The starting design was a 124-residue nanobody set against a largely helical face of L-dopachrome isomerase from a Verrucomicrobiota bacterium. All structures and binding outcomes here were computed, not measured.

Target: MPYLLIRTNRQISEAEQSSLLAEASQIVATSLAKPEKYVMVGYEPTSALVFDSKPDPAVFLDLRSIGIPEPARKTIAGALAKCMVERLDVSADRVYLVMTDVPAKHWGQGETTFG

Starting nanobody: EVQLVESGGGLVRAGGSLRLSCAASLRVDSEIRVTMGWFRQDPGKEREFVAAILLKYGIPSYPDSVKGRFTISKDNARNAVYLQMNNLKPEDTAVYYCAVKLYDLRRVISKYYWGQGTQVTVSS

Predicted structure:
């Protein structure tokens, strides 16, 4: 069960948001070899975000998944960064990603867990 | 609007190698994402996913059954992909179908195109 949250101080239109989310979902599903129907992606614009003491465009990506294989991690980071640069018009050195590999028993759905 | 040219395949002994290729004639805009790869099918069974690559990002995907033995790669100049199959086993015997998935990011709609299939036979 992957979940990607895109936090940024870049405001984009609803149509641009839809395309961003669709592409990010595809990257995550393909990179983790997971069915895309289990991928959740969110876009969360913020009124203020500072990195390097500057309010310039930046993106913080929070990826959580049941299983993030070691070989996939650099590929995911590179692909998501490229996607953010192209769609949000941000510098690559202002895009950061945190990846959290979550045990299945720590992932709840409805009244149960996956583990 | 998608034309596929498949090649490779044939008969090989167990432990041997084969390389499949698939070239696609594609005219897509910047909001279409292309995934190319292979499925295989034994008679009387459903097609089984073998390998795919998301062309824009070069992200490969494999099931556990072939991981470590098969490698998919792309040739950006030719819109072509290659499947290197190493350490082949008799259970890899199947018809291998090249597949192209076009994903329209604006409509969130996928279209699939299939090749004619290529026989791979692995003898003991």
């Amino acid at each position: 069960m992957p979940y990607l949250l895109i936090r940024t101080n870049r405001q984009i239109s609803e149509a641009e948001q839809s395309s961003l989310l669709a592409e990010a979902s595809q990257i995550v599903a393909t990179s983790l070899a997971k069915p895309e129907k289990y991928v959740m992606v969110g876009y969360e614009p913020t009124s203020a975000l500072v990195f390097d003491s500057k309010p310039d465009p930046a993106v913080f990506l929070d990826l959580r998944s049941i299983g993030i294989p070691e070989p996939a991690r650099k590929t995911i980071a590179g692909a998501l960064a490229k996607c953010m640069v192209e769609r949000l018009d941000v510098s690559a050195d202002r895009v950061y990603l945190v990846m959290t590999d979550v045990p299945a028993k720590h992932w709840g759905q409805g009244e149960t867990t996956f583990g | 609007e998608v034309q596929l040219v498949e090649s490779g395949g044939g008969l090989v002994r167990a432990g041997g190698s084969l390389r499949l290729s698939c070239a696609a004639s594609l005219r897509v805009d910047s909001e279409i994402r292309v995934t190319m790869g292979w499925f295989r099918q034994d008679p009387g069974k459903e097609r089984e996913f073998v390998a795919a690559i998301l062309l824009k990002y070069g992200i490969p995907s494999y099931p556990d059954s072939v991981k470590g033995r098969f490698t998919i790669s792309k040739d950006n100049a030719r819109n072509a992909v290659y499947l290197q199959m190493n350490n082949l086993k008799p259970e890899d015997t199947a018809v291998y179908y090249c597949a192209v998935k076009l994903y329209d990011l604006r409509r969130v709609i996928s279209k699939y195109y299939w090749g004619q299939g290529t026989q791979v036979t692995v003898s003991s």

Numbering runs sequentially along each chain, without an antibody scheme. In CDR1, E31 and R33 formed salt bridges with target R87 and E23, respectively. In CDR2, K56 paired with target E23 and E86, while L54, Y57 and I59 lay along the helices. In CDR3, Y103 and L105 covered the patch around target A22.

## Mutant 1: position 31

The first change was E to F at position 31, and predicted binding dropped sharply. The glutamate had paired with target R87, whereas phenylalanine found no lasting partner, so that charge pair probably mattered.

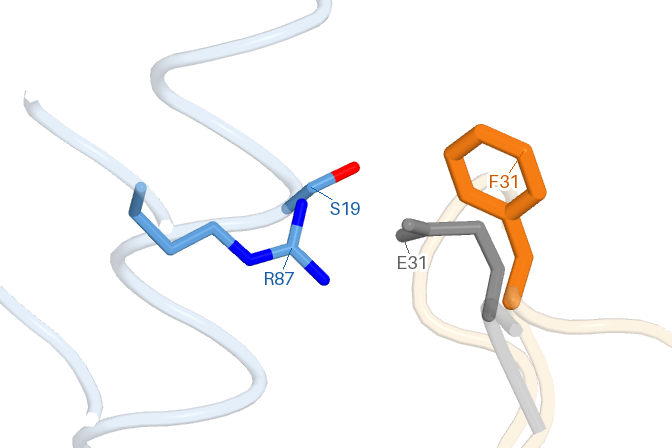
E to F at position 31 near target S19 and R87, with the old side chain gray, the new one orange and target residues blue. The close-ups each come from a single predicted structure, whose polar contacts are dashed; the text counts only contacts that most of the models share.

## Mutant 2: positions 56, 59 and 61

According to the model, K to Y at position 56, I to V at position 59 and S to G at position 61 likely enhanced binding. Y56 traded the lysine's salt bridges for packing against target K82 and E86 and a hydrogen bond to E86. The smaller V59 kept only target S31, G61 stayed peripheral, and binder Y57 reached target C83. An aromatic ring may suit the long stems of those charged side chains, though no change was isolated. This became the baseline.

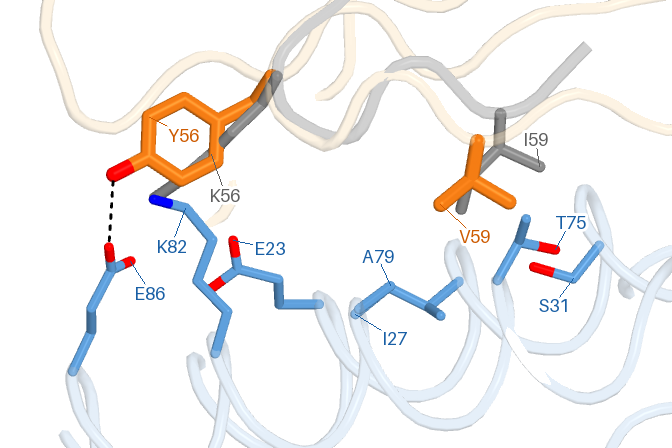
K to Y at position 56 and I to V at position 59, with target E23, S31, K82 and E86.

## Mutant 3: position 103

The binder with Y to N at position 103 was predicted to roughly match the baseline, and was not kept. Asparagine lost the ring's contact with target A22 but stayed against Q26 and hydrogen-bonded to it, perhaps an even trade.

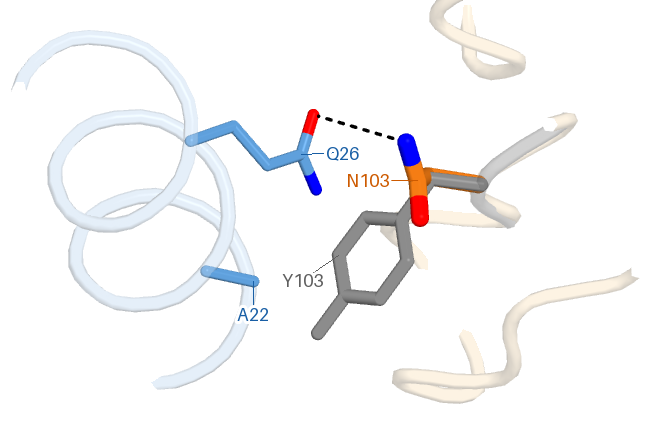
Y to N at position 103, with target A22 and Q26.

## Mutant 4: position 101

For K to E at position 101, the computed verdict was far worse. This CDR3 lysine had formed a salt bridge with target E36, and the mutant could not be placed reliably. Turning attraction into repulsion was a plausible cause.

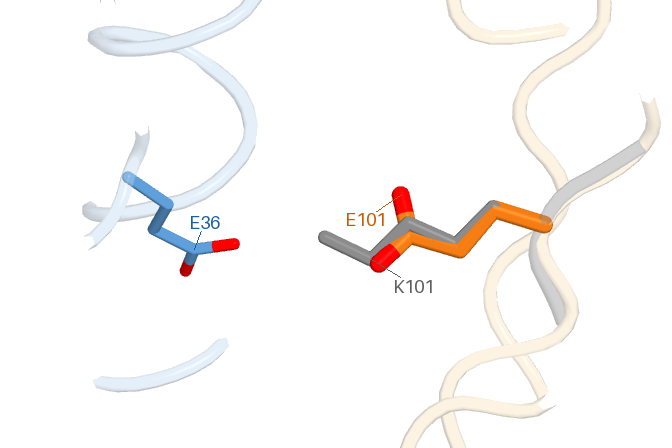
K to E at position 101, laid onto the baseline's pose beside target E36.

## Mutant 5: position 54

With L to T at position 54, the modelled interaction lost much of its strength. Leucine had spanned target Q26, I27 and T30; the shorter, more polar threonine reached only T30. That stretch of helix seemed to need fuller hydrophobic cover.

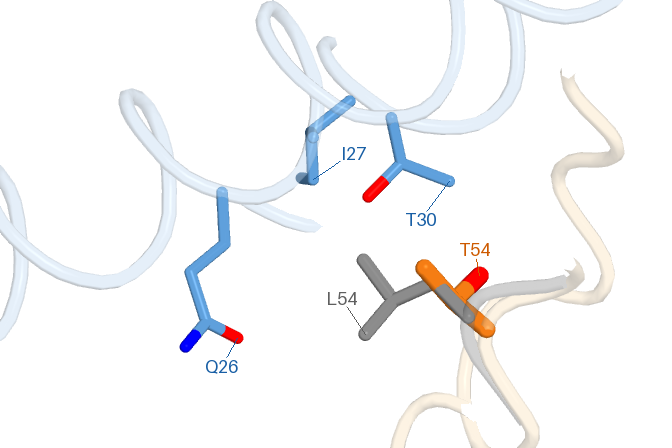
L to T at position 54, with target Q26, I27 and T30.

## Mutant 6: positions 103, 105 and 106

After Y to F at position 103, L to W at position 105 and R to D at position 106, predicted affinity was greatly diminished. The original residues had covered target A22, E23 and Q26 and grazed S19. No convincing complex emerged, so crowding by tryptophan was only a guess.

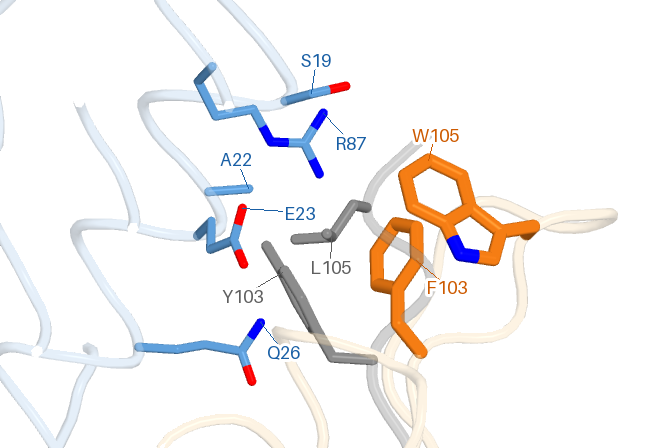
Y to F at position 103 and L to W at position 105, laid onto the baseline's pose near target A22, E23 and Q26.

## Mutant 7: positions 56, 59 and 109

Next came Y to K at position 56, V to I at position 59 and I to E at position 109, and modelled binding fell. K56 recovered its salt bridges and I59 packed more widely, while position 109 made no steady contact either way. Those gains apparently failed to repay the loss of Y56 and of Y57's contact with target C83, although an indirect effect of E109 remained possible.

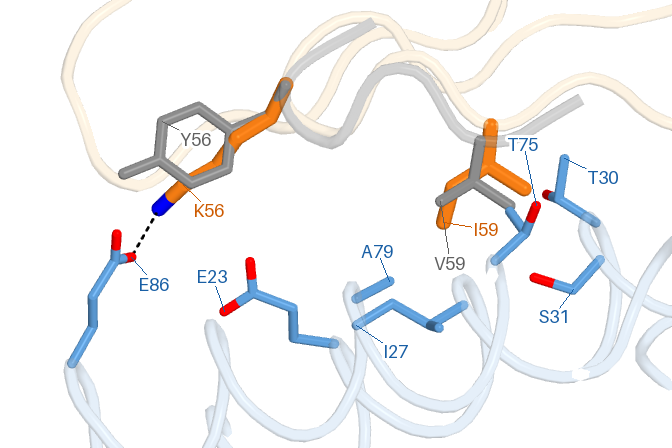
Y to K at position 56 and V to I at position 59, with target E23, I27, T30 and E86.

## Mutant 8: positions 33, 52 and 57

By the model's account, R to K at position 33, A to L at position 52 and Y to I at position 57 likely weakened binding severely. R33 and Y57 had both engaged target E23, and A52 had skimmed T30. Isoleucine lacks tyrosine's reach and hydroxyl, but without a dependable structure the blame could not be assigned.

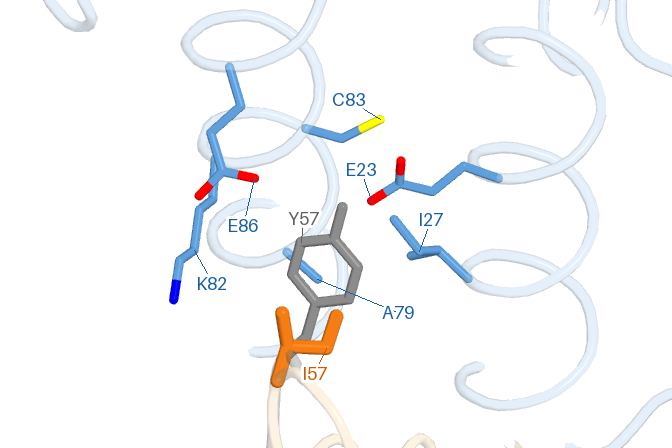
Y to I at position 57, with target E23, I27, A79, K82 and C83.

## Mutant 9: positions 56, 61 and 101

The binder with Y to K at position 56, G to S at position 61 and K to E at position 101 was predicted to fall far short of the baseline. K56 regained its salt bridges and S61 hydrogen-bonded to the backbone of target T30. However, the pairing with target E36 vanished, and binder L54 left target Q26 and T30. Both losses echoed earlier single changes and may have contributed.

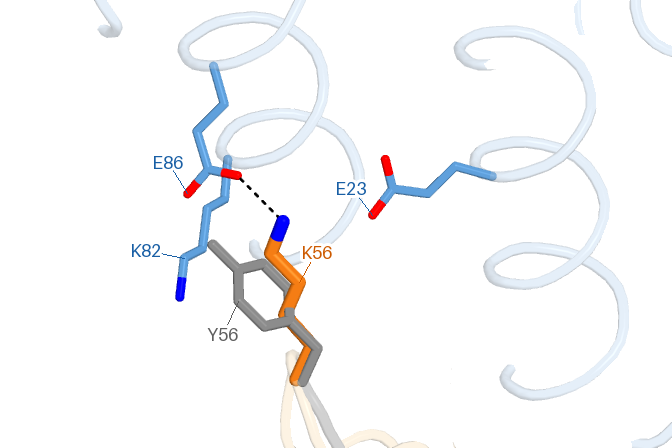
Y to K at position 56, with target E23, K82 and E86.

## Mutant 10: position 60

For P to T at position 60, the prediction was essentially no difference. Either residue only brushed target T30 and S31, consistent with a peripheral role, although binder V59 gained contact with T30. The baseline stood.

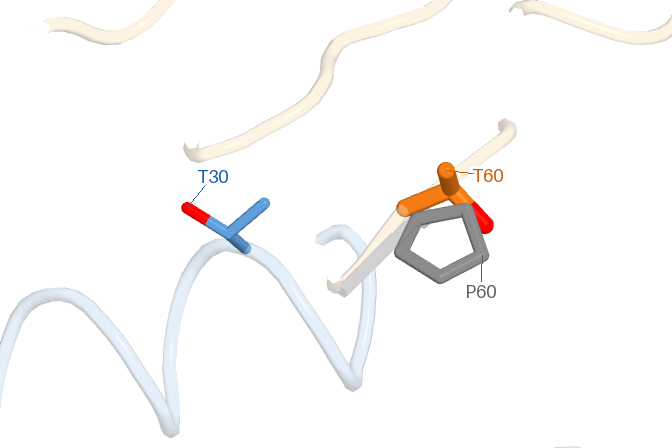
P to T at position 60, with target T30.

## Mutant 11: positions 53, 57 and 103

With I to L at position 53, Y to H at position 57 and Y to I at position 103, the modelled interaction kept about the same strength. Histidine preserved the hydrogen bond to target E23 and packing on I27 and A79, but gave up K82 and C83. L53 had no steady partner. I103 held target Q26, while binder V108 picked up target S18 and A22, possibly compensating. None was carried forward.

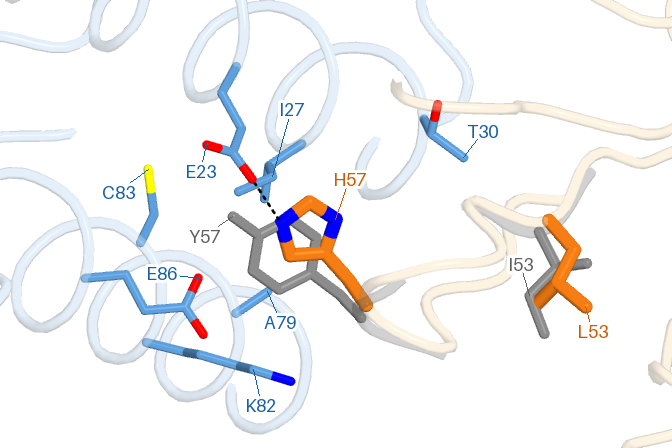
Y to H at position 57 and I to L at position 53, with target E23, I27, T30 and A79.

## Mutant 12: positions 28, 60 and 103

After V to T at position 28, P to T at position 60 and Y to R at position 103, predicted affinity improved. Arginine stayed against target Q26, adding a hydrogen bond to the A22 backbone and a salt bridge with E36. It was the likeliest contributor, though not isolated, since T28 made no stable contact and T60 alone had been neutral. All three entered the baseline.

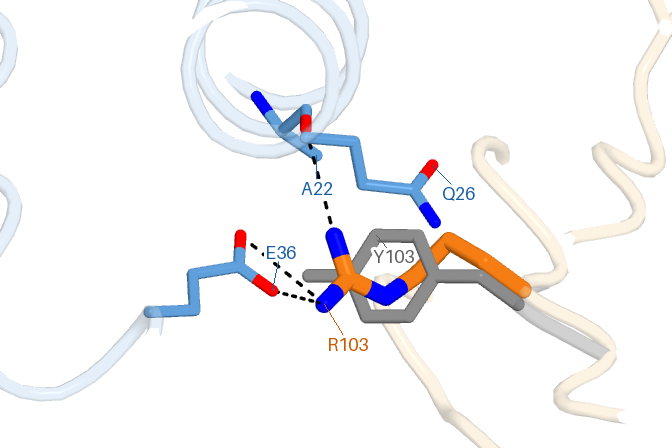
Y to R at position 103, with target A22, Q26 and E36.

## Mutant 13: position 101

K to E at position 101 was tried on this baseline, and predicted binding rose. The contacts did not readily explain it: a salt bridge with target E36 became a close approach of like charges, though binder R33 gained packing on target E23. With R103 now serving E36, the lysine may have become redundant, and glutamate may have balanced the nearby arginine. The change was kept.

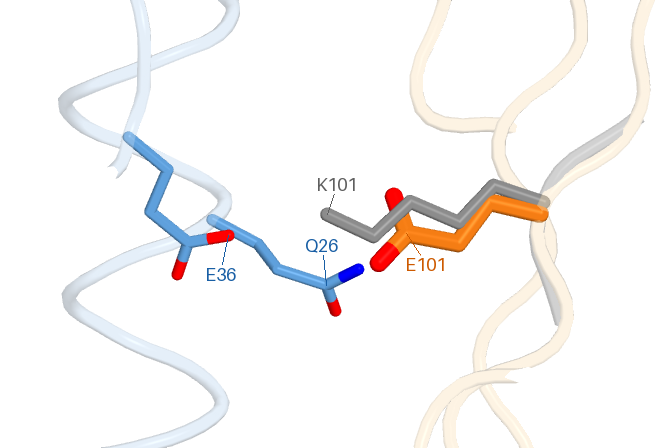
K to E at position 101, with target Q26 and E36.

## Mutant 14: position 105

The model indicated that L to Y at position 105 likely cut binding substantially. Tyrosine retained leucine's contacts with target S19, A22 and E23 and added a hydrogen bond to Q26. Yet binder R33, L54 and V108 each lost some packing, suggesting that the larger ring unsettled the wider interface.

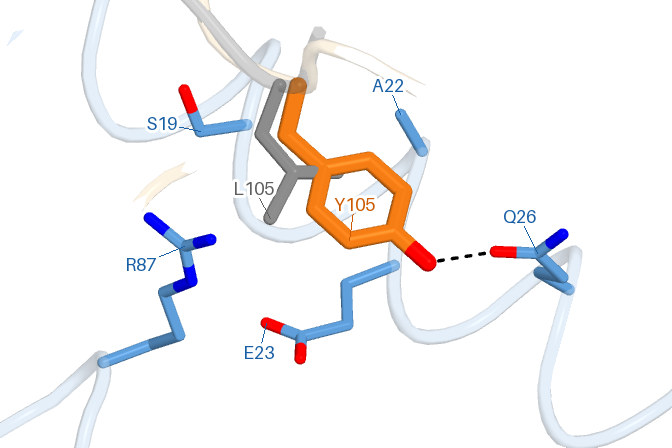
L to Y at position 105, with target S19, A22, E23 and Q26.

## Mutant 15: positions 33, 54 and 106

The binder with R to K at position 33, L to R at position 54 and R to K at position 106 was expected to trail the baseline badly. Its placement was uncertain. R33 had paired with target E23 and R106 had been marginal, but I suspected the charge replacing L54 against target I27, given that position's earlier sensitivity.

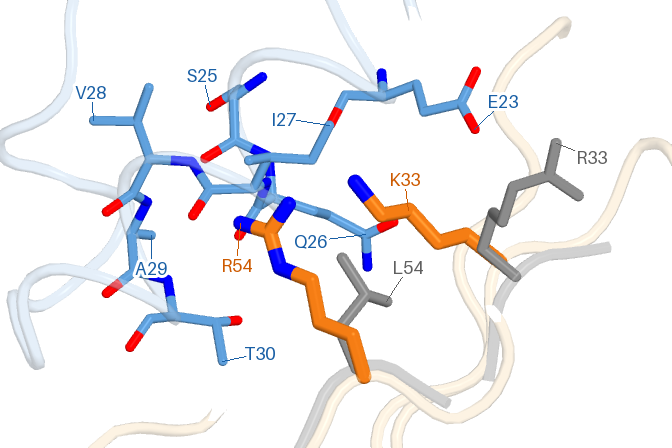
R to K at position 33 and L to R at position 54, laid onto the baseline's pose near target E23, Q26, I27 and T30.

## Mutant 16: positions 56, 60 and 61

For Y to K at position 56, T to P at position 60 and G to S at position 61, the computed call was far worse. Salt bridges again replaced the tyrosine's packing, P60 stayed marginal, and S61 bonded to the backbone of target T30. Meanwhile binder F49 lost target A33, and binder L54 lost target T30. The added polar contacts apparently could not replace that packing.

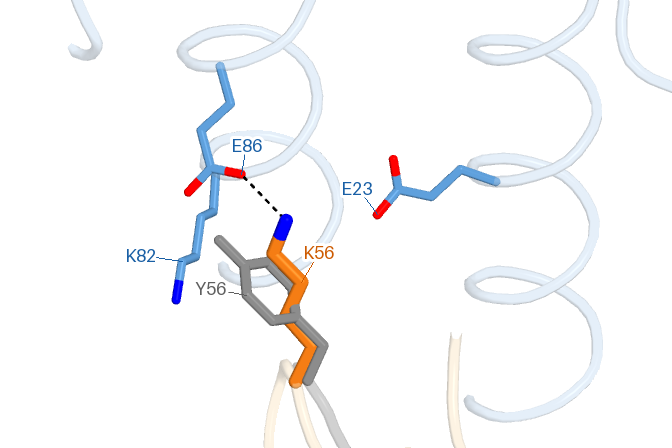
Y to K at position 56 beside target E23, K82 and E86.

## What the target favored

Mutant 13 was the best design, with a confidently modelled interface and predicted binding far better than the start. It carried T28, Y56, V59, T60, G61, E101 and R103.

Final nanobody: EVQLVESGGGLVRAGGSLRLSCAASLRTDSEIRVTMGWFRQDPGKEREFVAAILLYYGVTGYPDSVKGRFTISKDNARNAVYLQMNNLKPEDTAVYYCAVELRDLRRVISKYYWGQGTQVTVSS

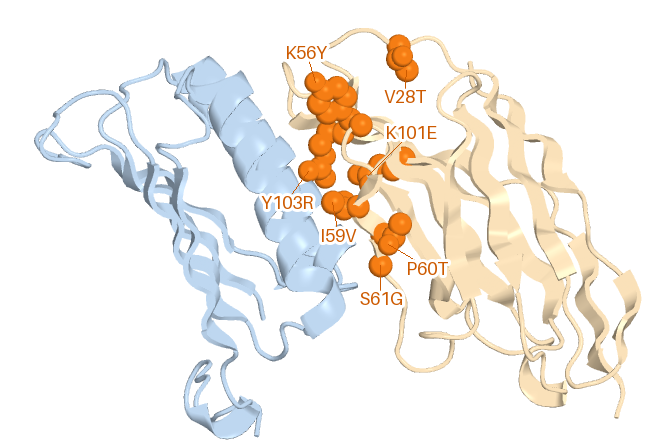
The final complex, with the target pale blue, the binder pale orange and side chains differing from the start as orange spheres.

The predictions favored close CDR2 packing: a hydrophobic leucine at 54 over target Q26, I27 and T30, and a ring at 57, tyrosine or possibly histidine, able to hydrogen-bond to target E23. Tyrosine at 56, against target K82 and E86, was favored alongside V59 and G61, though never tested alone. Around this core, they favored an acid at 31 for target R87, leucine at 105, and arginine at 103 reaching target E36. Binder R33 stayed paired with target E23, but its separate worth was untested.

They disfavored a small polar residue at 54, bulky aromatics at 105, and every combination restoring lysine at 56. Glutamate at 101 helped only in the background containing R103, which argued against leaving target E36 without a positive partner.